Recognition of a Brevibacillus helix-turn-helix protein by a nanobody

The target was a helix-turn-helix conjugative transposon-like domain-containing protein from Brevibacillus, possibly represented here by a single domain.

Target sequence: MSLLTLVKRAQNNDESAMVEIIERFEPKIRKSLRFTDISVREDIHQEIVFRMIKAVKSYRLANESNRLIDREPL

The binder was a nanobody (VHH) of 122 residues, with the three binding loops CDR1, CDR2 and CDR3.

Starting sequence: QVQLQESGGGLVQPGGSLTLSCAASGYTSPSYVIGWFRQAPGKENEGVAAINRLLGTTTYADSVKGRFTISRDNAKDTVYLRMNSLKPEDTAIYYCASARYRTLRPSEYSYWGQGTQVTVSS

Predicted starting complex, target first:
Amino acid sequence: MSLLTLVKRAQNNDESAMVEIIERFEPKIRKSLRFTDISVREDIHQEIVFRMIKAVKSYRLANESNRLIDREPL
Amino acid sequence: QVQLQESGGGLVQPGGSLTLSCAASGYTSPSYVIGWFRQAPGKENEGVAAINRLLGTTTYADSVKGRFTISRDNAKDTVYLRMNSLKPEDTAIYYCASARYRTLRPSEYSYWGQGTQVTVSS
């Protein structure tokens, strides 16, 4: 299933789609944390995931042309 | 691996309250769901409540809605089950477990705690 399709589902409150998105990024999140102090690593991981959830929910699904009509500030 | 430890069980009178804790240790990603299950003598393992610790979404068995509240404290890596208006039929061993998706089906849970006894009796 494409990432774009998962994002559309997650934006419509499909919890399983959101979990799948998080799972796809999990290896990259773990890699970015491998030099982080073990005592705070889980806290930082959790913050990254919360930020990812917000980004997914706010992502604007547009056909790709970057048309000004389809873009809004923020 | 994730390890789960329940605590807070005990003996309580009908109508009383009790709060169970499920402390998680180890790295739990992507298994962000913690569920509470209970097994009374002679009965099948029954899902009680579950929470996705990331999304904050919850589900409850119909038999406990309005009486039980599942919550989380991510700073302490702990999930709580607050049980109010307890009845004798709530008597059981309560287990916490972890899974990827929020469900009350025990077969979907991969890691299980050892259980804590809750007894509701006069």

The site lay on the target's helices between Glu15 and Ile53, where acidic, basic and nonpolar side chains mingled. All structures and outcomes below were computed rather than measured, and real binding may differ. Residues are numbered sequentially along each chain, not by an antibody scheme. Every substitution was made in the binder, on the best design at the time, called the current lead.

Design 1. The substitutions p.Tyr32Gln/p.Tyr101Leu replaced tyrosines in CDR1 and CDR3. Their earlier contacts were unknown, because the starting design could not be placed reliably on the target. Against that reference, predicted binding was far better, and the pair was carried forward. Leu101 rested against target Ser16 and Val19, while Gln32 showed no consistent contact. A compact aliphatic side chain plausibly suited the surface around that valine, although neither substitution was tested alone.

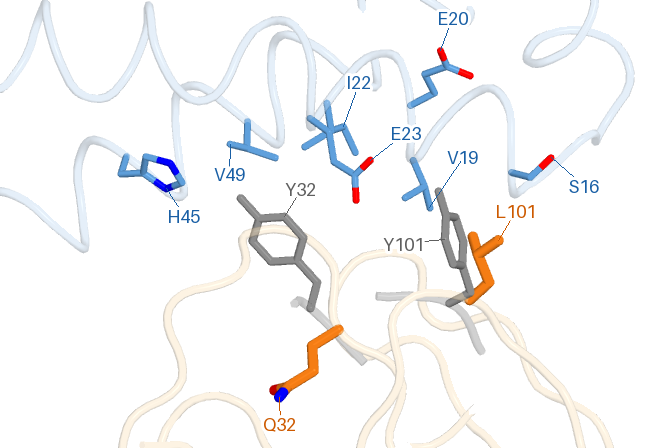
Close-up of p.Tyr32Gln/p.Tyr101Leu, with old side chains in gray, new ones in orange, and target residues including Ser16, Val19 and Ile22 in blue. Dashes in these pictures mark polar contacts in a single prediction; the text counts only contacts that most of the models share.

Design 2. In p.Leu55Asn/p.Leu101Glu, two leucines became polar. Leu55 in CDR2 had touched target Glu15, Met18 and Ile53, and Leu101 had touched Ser16 and Val19. The binder with this pair was predicted to underperform the current lead by a wide margin and was set aside. No dependable binding arrangement emerged. Lost nonpolar contact, or a new carboxylate beside an acidic helix, could have been responsible.

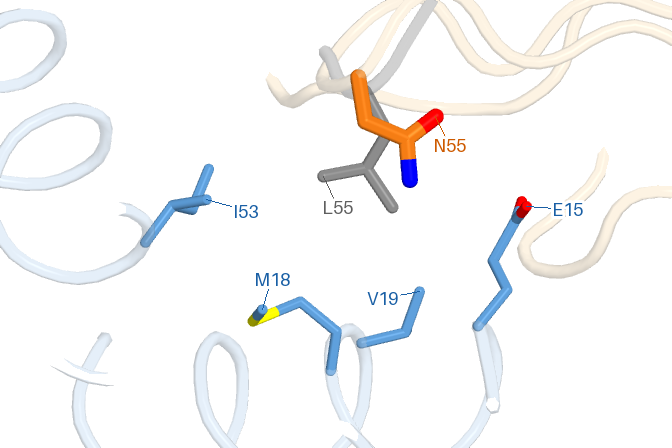
The p.Leu55Asn substitution, overlaid on the earlier pose beside target Glu15, Met18, Val19 and Ile53.

Design 3. The substitution p.Arg100Leu replaced a CDR3 arginine that lay along target Val19 and Glu23 and formed a salt bridge with the latter. In our computational screen, it was predicted to weaken binding greatly, and Arg100 was retained. The variant's position on the target became uncertain. Leucine offers hydrocarbon surface but cannot pair with a carboxylate, so the arginine's charge and reach probably mattered.

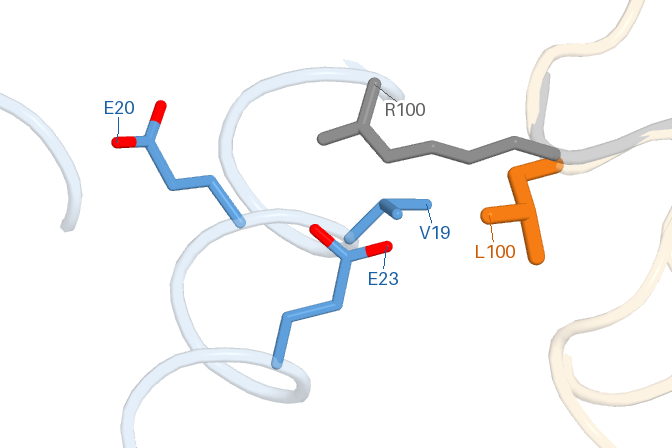
The p.Arg100Leu substitution, overlaid on the earlier pose near target Val19, Glu20 and Glu23.

Design 4. The substitution p.Pro30Gly removed a CDR1 proline that had no persistent contact with the target. Following this change, predicted binding was reduced, and the lead stood. Gly30 only grazed target Glu23, so the contacts did not explain the loss. Proline restricts a backbone whereas glycine frees it, and loop shape may have mattered in this particular sequence.

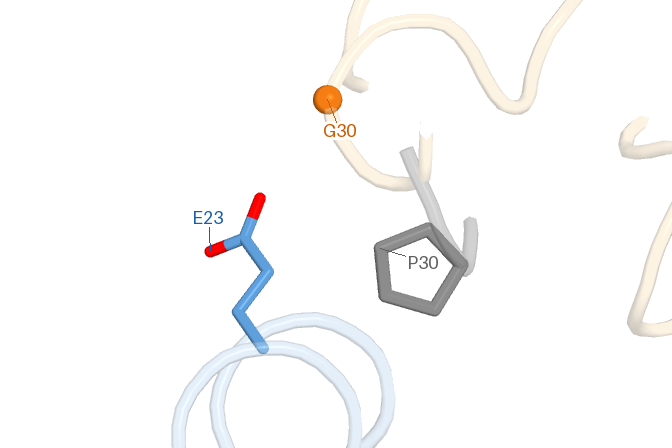
The p.Pro30Gly substitution near target Glu23, with the earlier binder overlaid on the new pose.

Design 5. The substitution p.Leu54Phe enlarged a CDR2 side chain that had rested on target Phe50. Versus the current lead, the variant was predicted to bind better, and it became the new lead. Phe54 reached target Gln46 and Val49 as well as Phe50, and framework Asn74 of the binder gained a backbone hydrogen bond with target Gln46. The broad ring apparently covered more of this largely nonpolar helix face than leucine could.

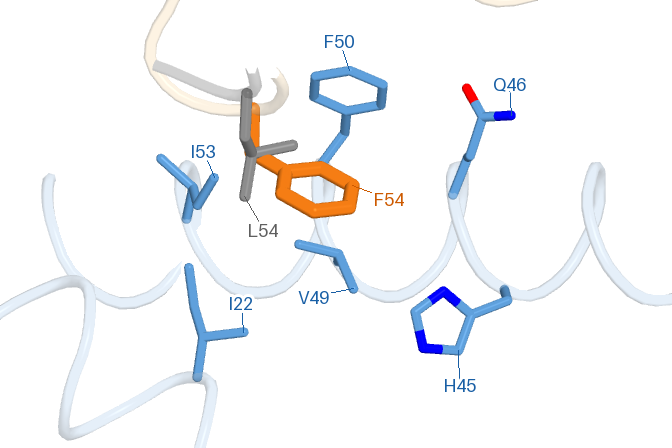
The p.Leu54Phe substitution among target residues including Gln46, Val49, Phe50 and Ile53.

Design 6. The substitution p.Arg102Lys exchanged one basic residue for another in CDR3, where the arginine had formed a salt bridge with target Glu15. The predicted outcome was a large loss of binding, and Arg102 was kept. The model no longer settled on a binding mode. Positive charge alone was evidently insufficient, perhaps because lysine lacks the planar hydrogen-bonding geometry of a guanidinium group.

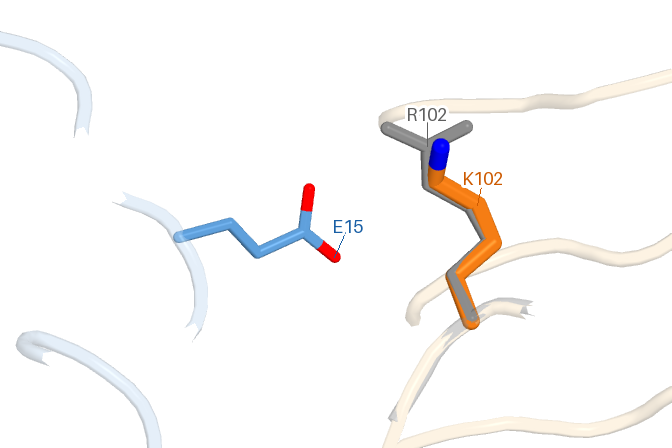
The p.Arg102Lys substitution, overlaid on the earlier pose beside target Glu15.

Design 7. The pair p.Ser29His/p.Arg102Ser altered a CDR1 serine that brushed target Glu26 and the arginine paired with target Glu15. With the current lead as reference, predicted binding was worse, and neither was adopted. His29 lay against target Ile22, Glu23 and Glu26, while Ser102 hydrogen-bonded to Glu15, including through the backbone. Binder Phe54, Arg100 and Leu101 gained contacts with target Ile53, Glu20 and Glu15, respectively, but binder Gln32 lost its packing against target Val19. A defined complex thus survived without the Glu15 salt bridge, although the serine's hydrogen bonds may have been an incomplete replacement.

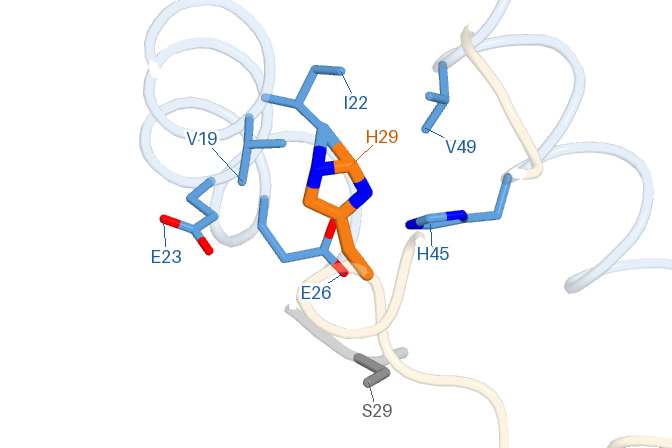
The p.Ser29His substitution among target residues including Ile22, Glu23 and Glu26.

Design 8. In p.Asn52Gln/p.Arg100Pro, a CDR2 asparagine in marginal contact with target Glu15 and Val19 was lengthened, and the arginine spanning target Val19 and Glu23 became proline. The binder with both was predicted to fall far short of the current lead and was dropped. It could not be positioned with confidence. Removal of Arg100 may have sufficed, as in design 3, so the effect of Gln52 remained unknown.

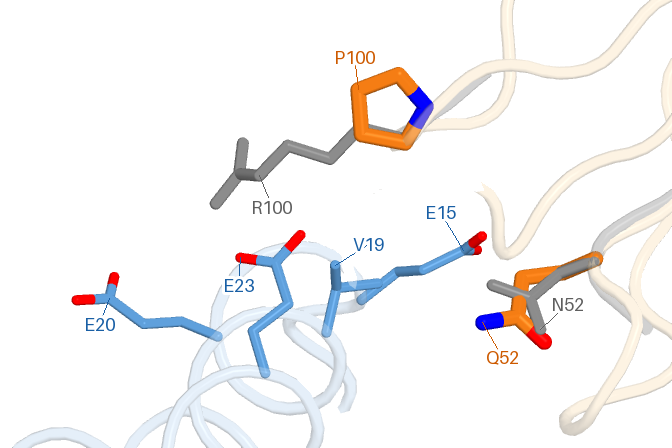
The p.Asn52Gln/p.Arg100Pro pair, overlaid on the earlier pose near target Glu15, Val19, Glu20 and Glu23.

Design 9. The pair p.Gln32Tyr/p.Arg105Asp restored the original CDR1 tyrosine and reversed a charge in CDR3. In the current lead, Gln32 touched target Val19 and Ile22 and hydrogen-bonded to the Val19 backbone, while Arg105 had no regular partner. In the screen, the pair was predicted to strengthen binding, and both were carried forward. Tyr32 covered target Val19, Ile22 and Glu23 and hydrogen-bonded to Glu26, whereas Asp105 also made no lasting contact. A ring tipped with a hydroxyl seemed suited to a nonpolar patch edged by acids, but an indirect contribution from Asp105 could not be excluded.

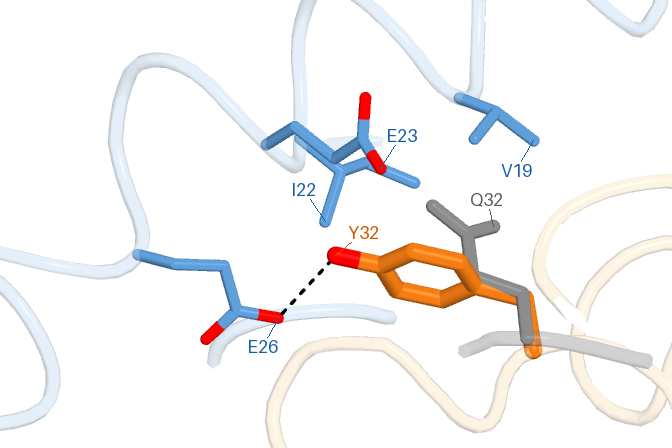
The p.Gln32Tyr substitution beside target Val19, Ile22, Glu23 and Glu26.

Design 10. In p.Tyr32Asn/p.Arg100Asn, short amides replaced the two side chains that shared target Val19 and Glu23, the tyrosine also having reached Ile22 and Glu26. Following the exchange, predicted binding was sharply reduced, and the lead was unchanged. No credible complex was obtained. Asparagine could supply neither the ring's surface nor the arginine's charge, and either deficit may have contributed.

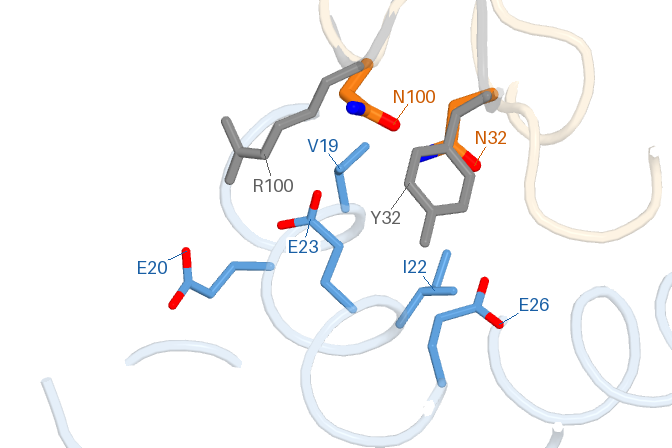
The p.Tyr32Asn/p.Arg100Asn pair, overlaid on the earlier pose near target Val19, Ile22, Glu23 and Glu26.

Design 11. The pair p.Tyr27Asp/p.Asn52Tyr altered CDR1 and CDR2. Tyr27 had nestled against target Arg30, Leu33, Arg41 and His45, with a backbone hydrogen bond to Glu42, and Asn52 by now touched and hydrogen-bonded to target Glu15. Versus the current lead, the variant was predicted to bind far worse and was discarded. Its placement was unresolved. Either the loss of a well-surrounded ring at position 27 or crowding at position 52 was a possible cause.

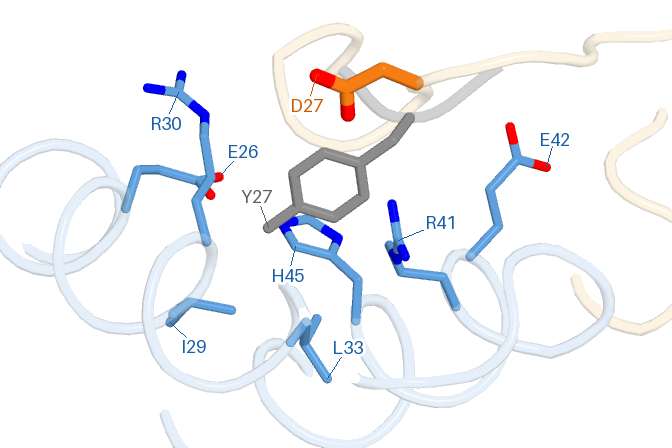
The p.Tyr27Asp substitution, overlaid on the earlier pose near target Arg30, Leu33, Arg41, Glu42 and His45.

Design 12. The substitution p.Ser29His was made alone, at a serine that in this lead touched target Glu26 and hydrogen-bonded to Arg30. The predicted outcome was no real change in binding, and the lead was kept. His29 had no stable partner, suggesting that the serine's contacts were dispensable. This pointed toward p.Arg102Ser as the liability in design 7, although the background had since changed.

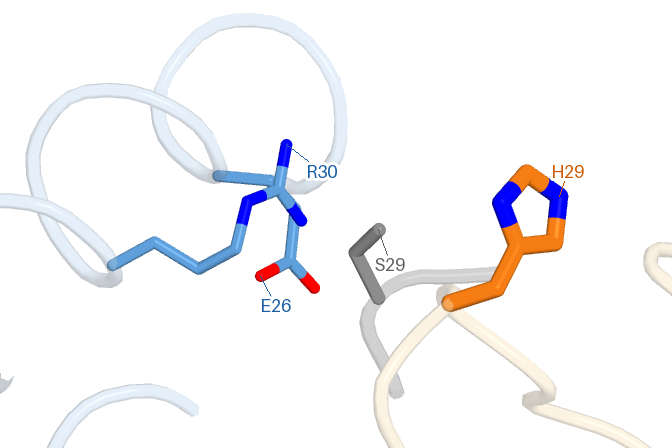
The p.Ser29His substitution near target Glu26 and Arg30.

Design 13. The substitution p.Tyr27Asp, by itself, removed the ring lying among target Arg30, Leu33, Arg41 and His45. Relative to the current lead, predicted binding was far worse, and Tyr27 stayed. The variant again lacked a reliable pose, so this substitution alone could account for design 11. Neighboring arginines might seem to invite an acid, but their long side chains, together with the leucine and histidine, probably favored a broad aromatic surface.

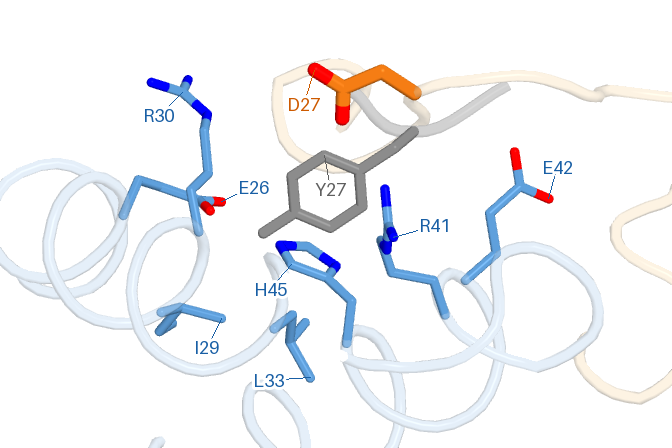
The single p.Tyr27Asp substitution, overlaid on the earlier pose among target residues including Arg30, Leu33, Arg41 and His45.

Design 14. The pair p.Ser29His/p.Pro30Gly changed adjacent CDR1 residues, the serine contacting target Glu26 and Arg30 and the proline lacking any regular contact. The binder with both was predicted to roughly match the current lead, which it did not replace. His29 touched target Glu26 and His45 and hydrogen-bonded to the latter, while Gly30 remained unengaged. The cost of glycine in design 4 did not recur, perhaps because the histidine or the intervening substitutions offset it.

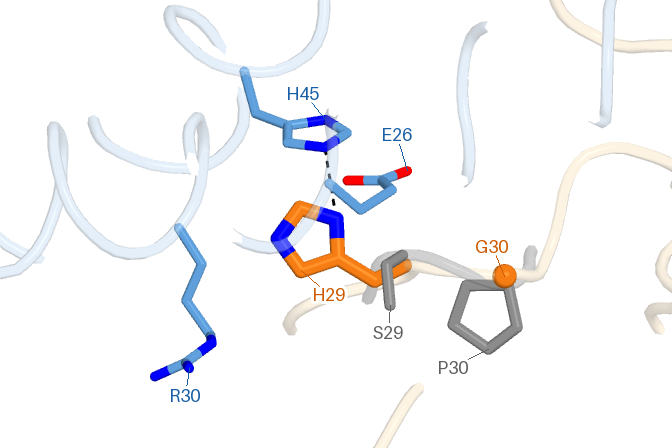
The p.Ser29His/p.Pro30Gly pair near target Glu26, Arg30 and His45.

Design 15. The substitution p.Phe54Ile put a branched aliphatic residue in place of the ring spanning target Gln46, Val49, Phe50 and Ile53. The computation predicted much weaker binding, and Phe54 was retained. Ile54 only skimmed target Val49 and Ile53. Binder Tyr27 also lost its contact with target Arg30, and framework Asp77 its hydrogen bond to target Gln46. The patch appeared to need size and shape as well as hydrophobicity.

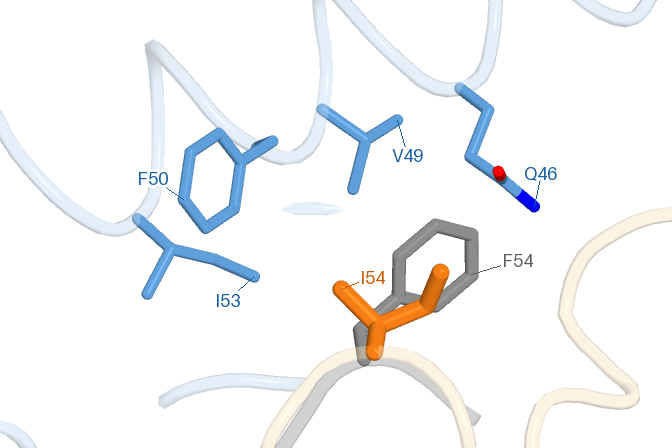
The p.Phe54Ile substitution beside target Gln46, Val49, Phe50 and Ile53.

Design 16. The substitution p.Gly26Tyr added a ring to a CDR1 residue whose backbone had hydrogen-bonded to target Glu42. Following it, predicted binding was essentially unaltered, and the lead stood. Tyr26 leaned on target Glu42 in place of that bond. Binder Tyr27 traded contact with target Arg30 for Ile38, and binder Pro30 met target Glu26. The loop seemed to exchange contacts without net benefit.

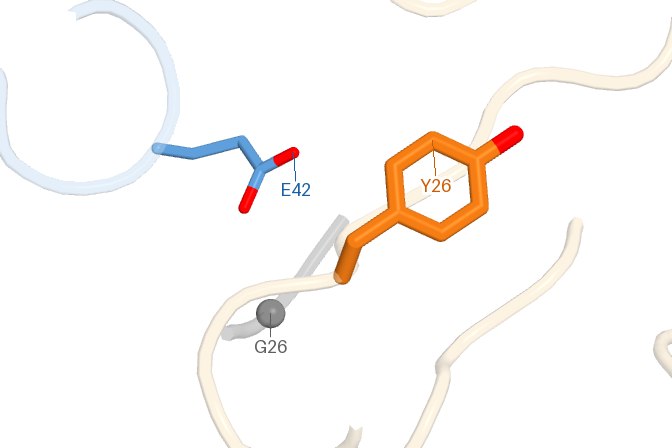
The p.Gly26Tyr substitution beside target Glu42, with the earlier binder overlaid on the new pose.

Design 17. The pair p.Val33Ala/p.Phe54Leu trimmed a CDR1 valine with no sustained target contact and returned leucine to the position covering target Gln46, Val49, Phe50 and Ile53. Versus the current lead, the variant was predicted to bind far worse and was not adopted. Leu54 reached only target Val49 and Phe50, and Ala33 made no steady contact. Binder Thr57 gained contact with target Glu15, but binder Tyr32 lost its hydrogen bond to target Glu26, and Arg100 its packing against target Glu23. The smaller footprint at position 54 agreed with designs 5 and 15, though Ala33 may also have loosened the loop's support.

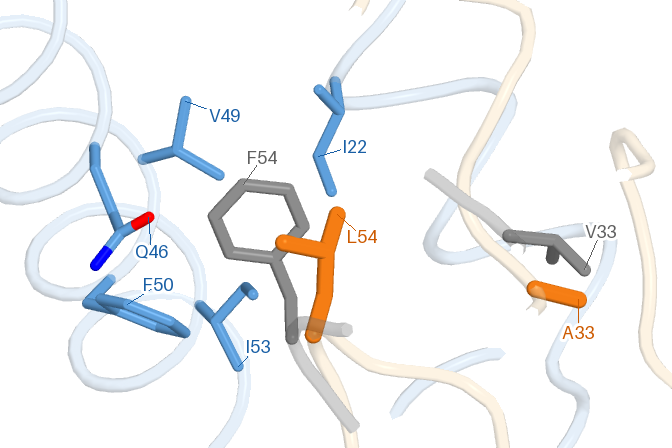
The p.Val33Ala/p.Phe54Leu pair with target Ile22, Gln46, Val49, Phe50 and Ile53.

The best binder overall was design 9, which had a confidently modelled interface and was predicted to bind far better than the start. Because position 32 had reverted to tyrosine, its net substitutions were p.Leu54Phe/p.Tyr101Leu/p.Arg105Asp.

Final sequence: QVQLQESGGGLVQPGGSLTLSCAASGYTSPSYVIGWFRQAPGKENEGVAAINRFLGTTTYADSVKGRFTISRDNAKDTVYLRMNSLKPEDTAIYYCASARLRTLDPSEYSYWGQGTQVTVSS

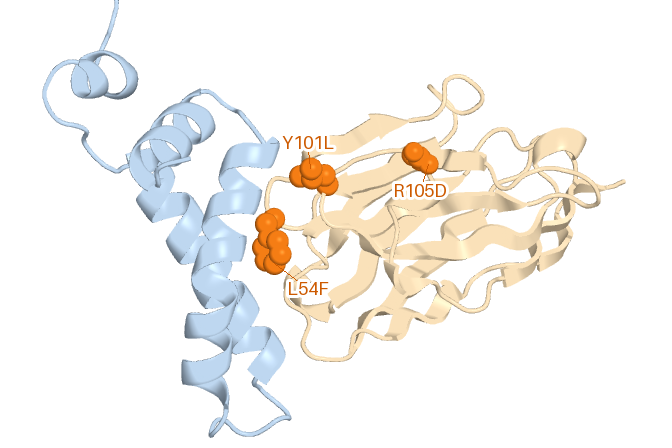
The whole final complex, with the target in pale blue, the binder in pale orange, and side chains that differ from the start as orange spheres.

For this target, the predictions favored aromatic anchors combined with arginines facing the acidic helix. The best-supported binder residues were Tyr27 among target Arg30, Leu33, Arg41 and His45; Phe54 across target Gln46, Val49, Phe50 and Ile53; and Arg100 and Arg102, paired with target Glu23 and Glu15, respectively. Substitutions made only in combination also supported Tyr32 over target Val19 and Ile22, Leu55 near target Met18 and Ile53, and Leu101 against target Val19. Polar contacts completed the modelled interface, from binder Asn52 and Thr57 to target Glu15 and from framework Asn74 and Asp77 to target Gln46, although Asp77 lay close to the like charges of target Glu42 and Asp43.

Binder positions 26 and 29 tolerated the larger residues tried without predicted gain, and glycine at 30 depended on context. The predictions argued against aspartate at 27, leucine or isoleucine at 54, loss of the arginine at 100, and even the conservative lysine at 102.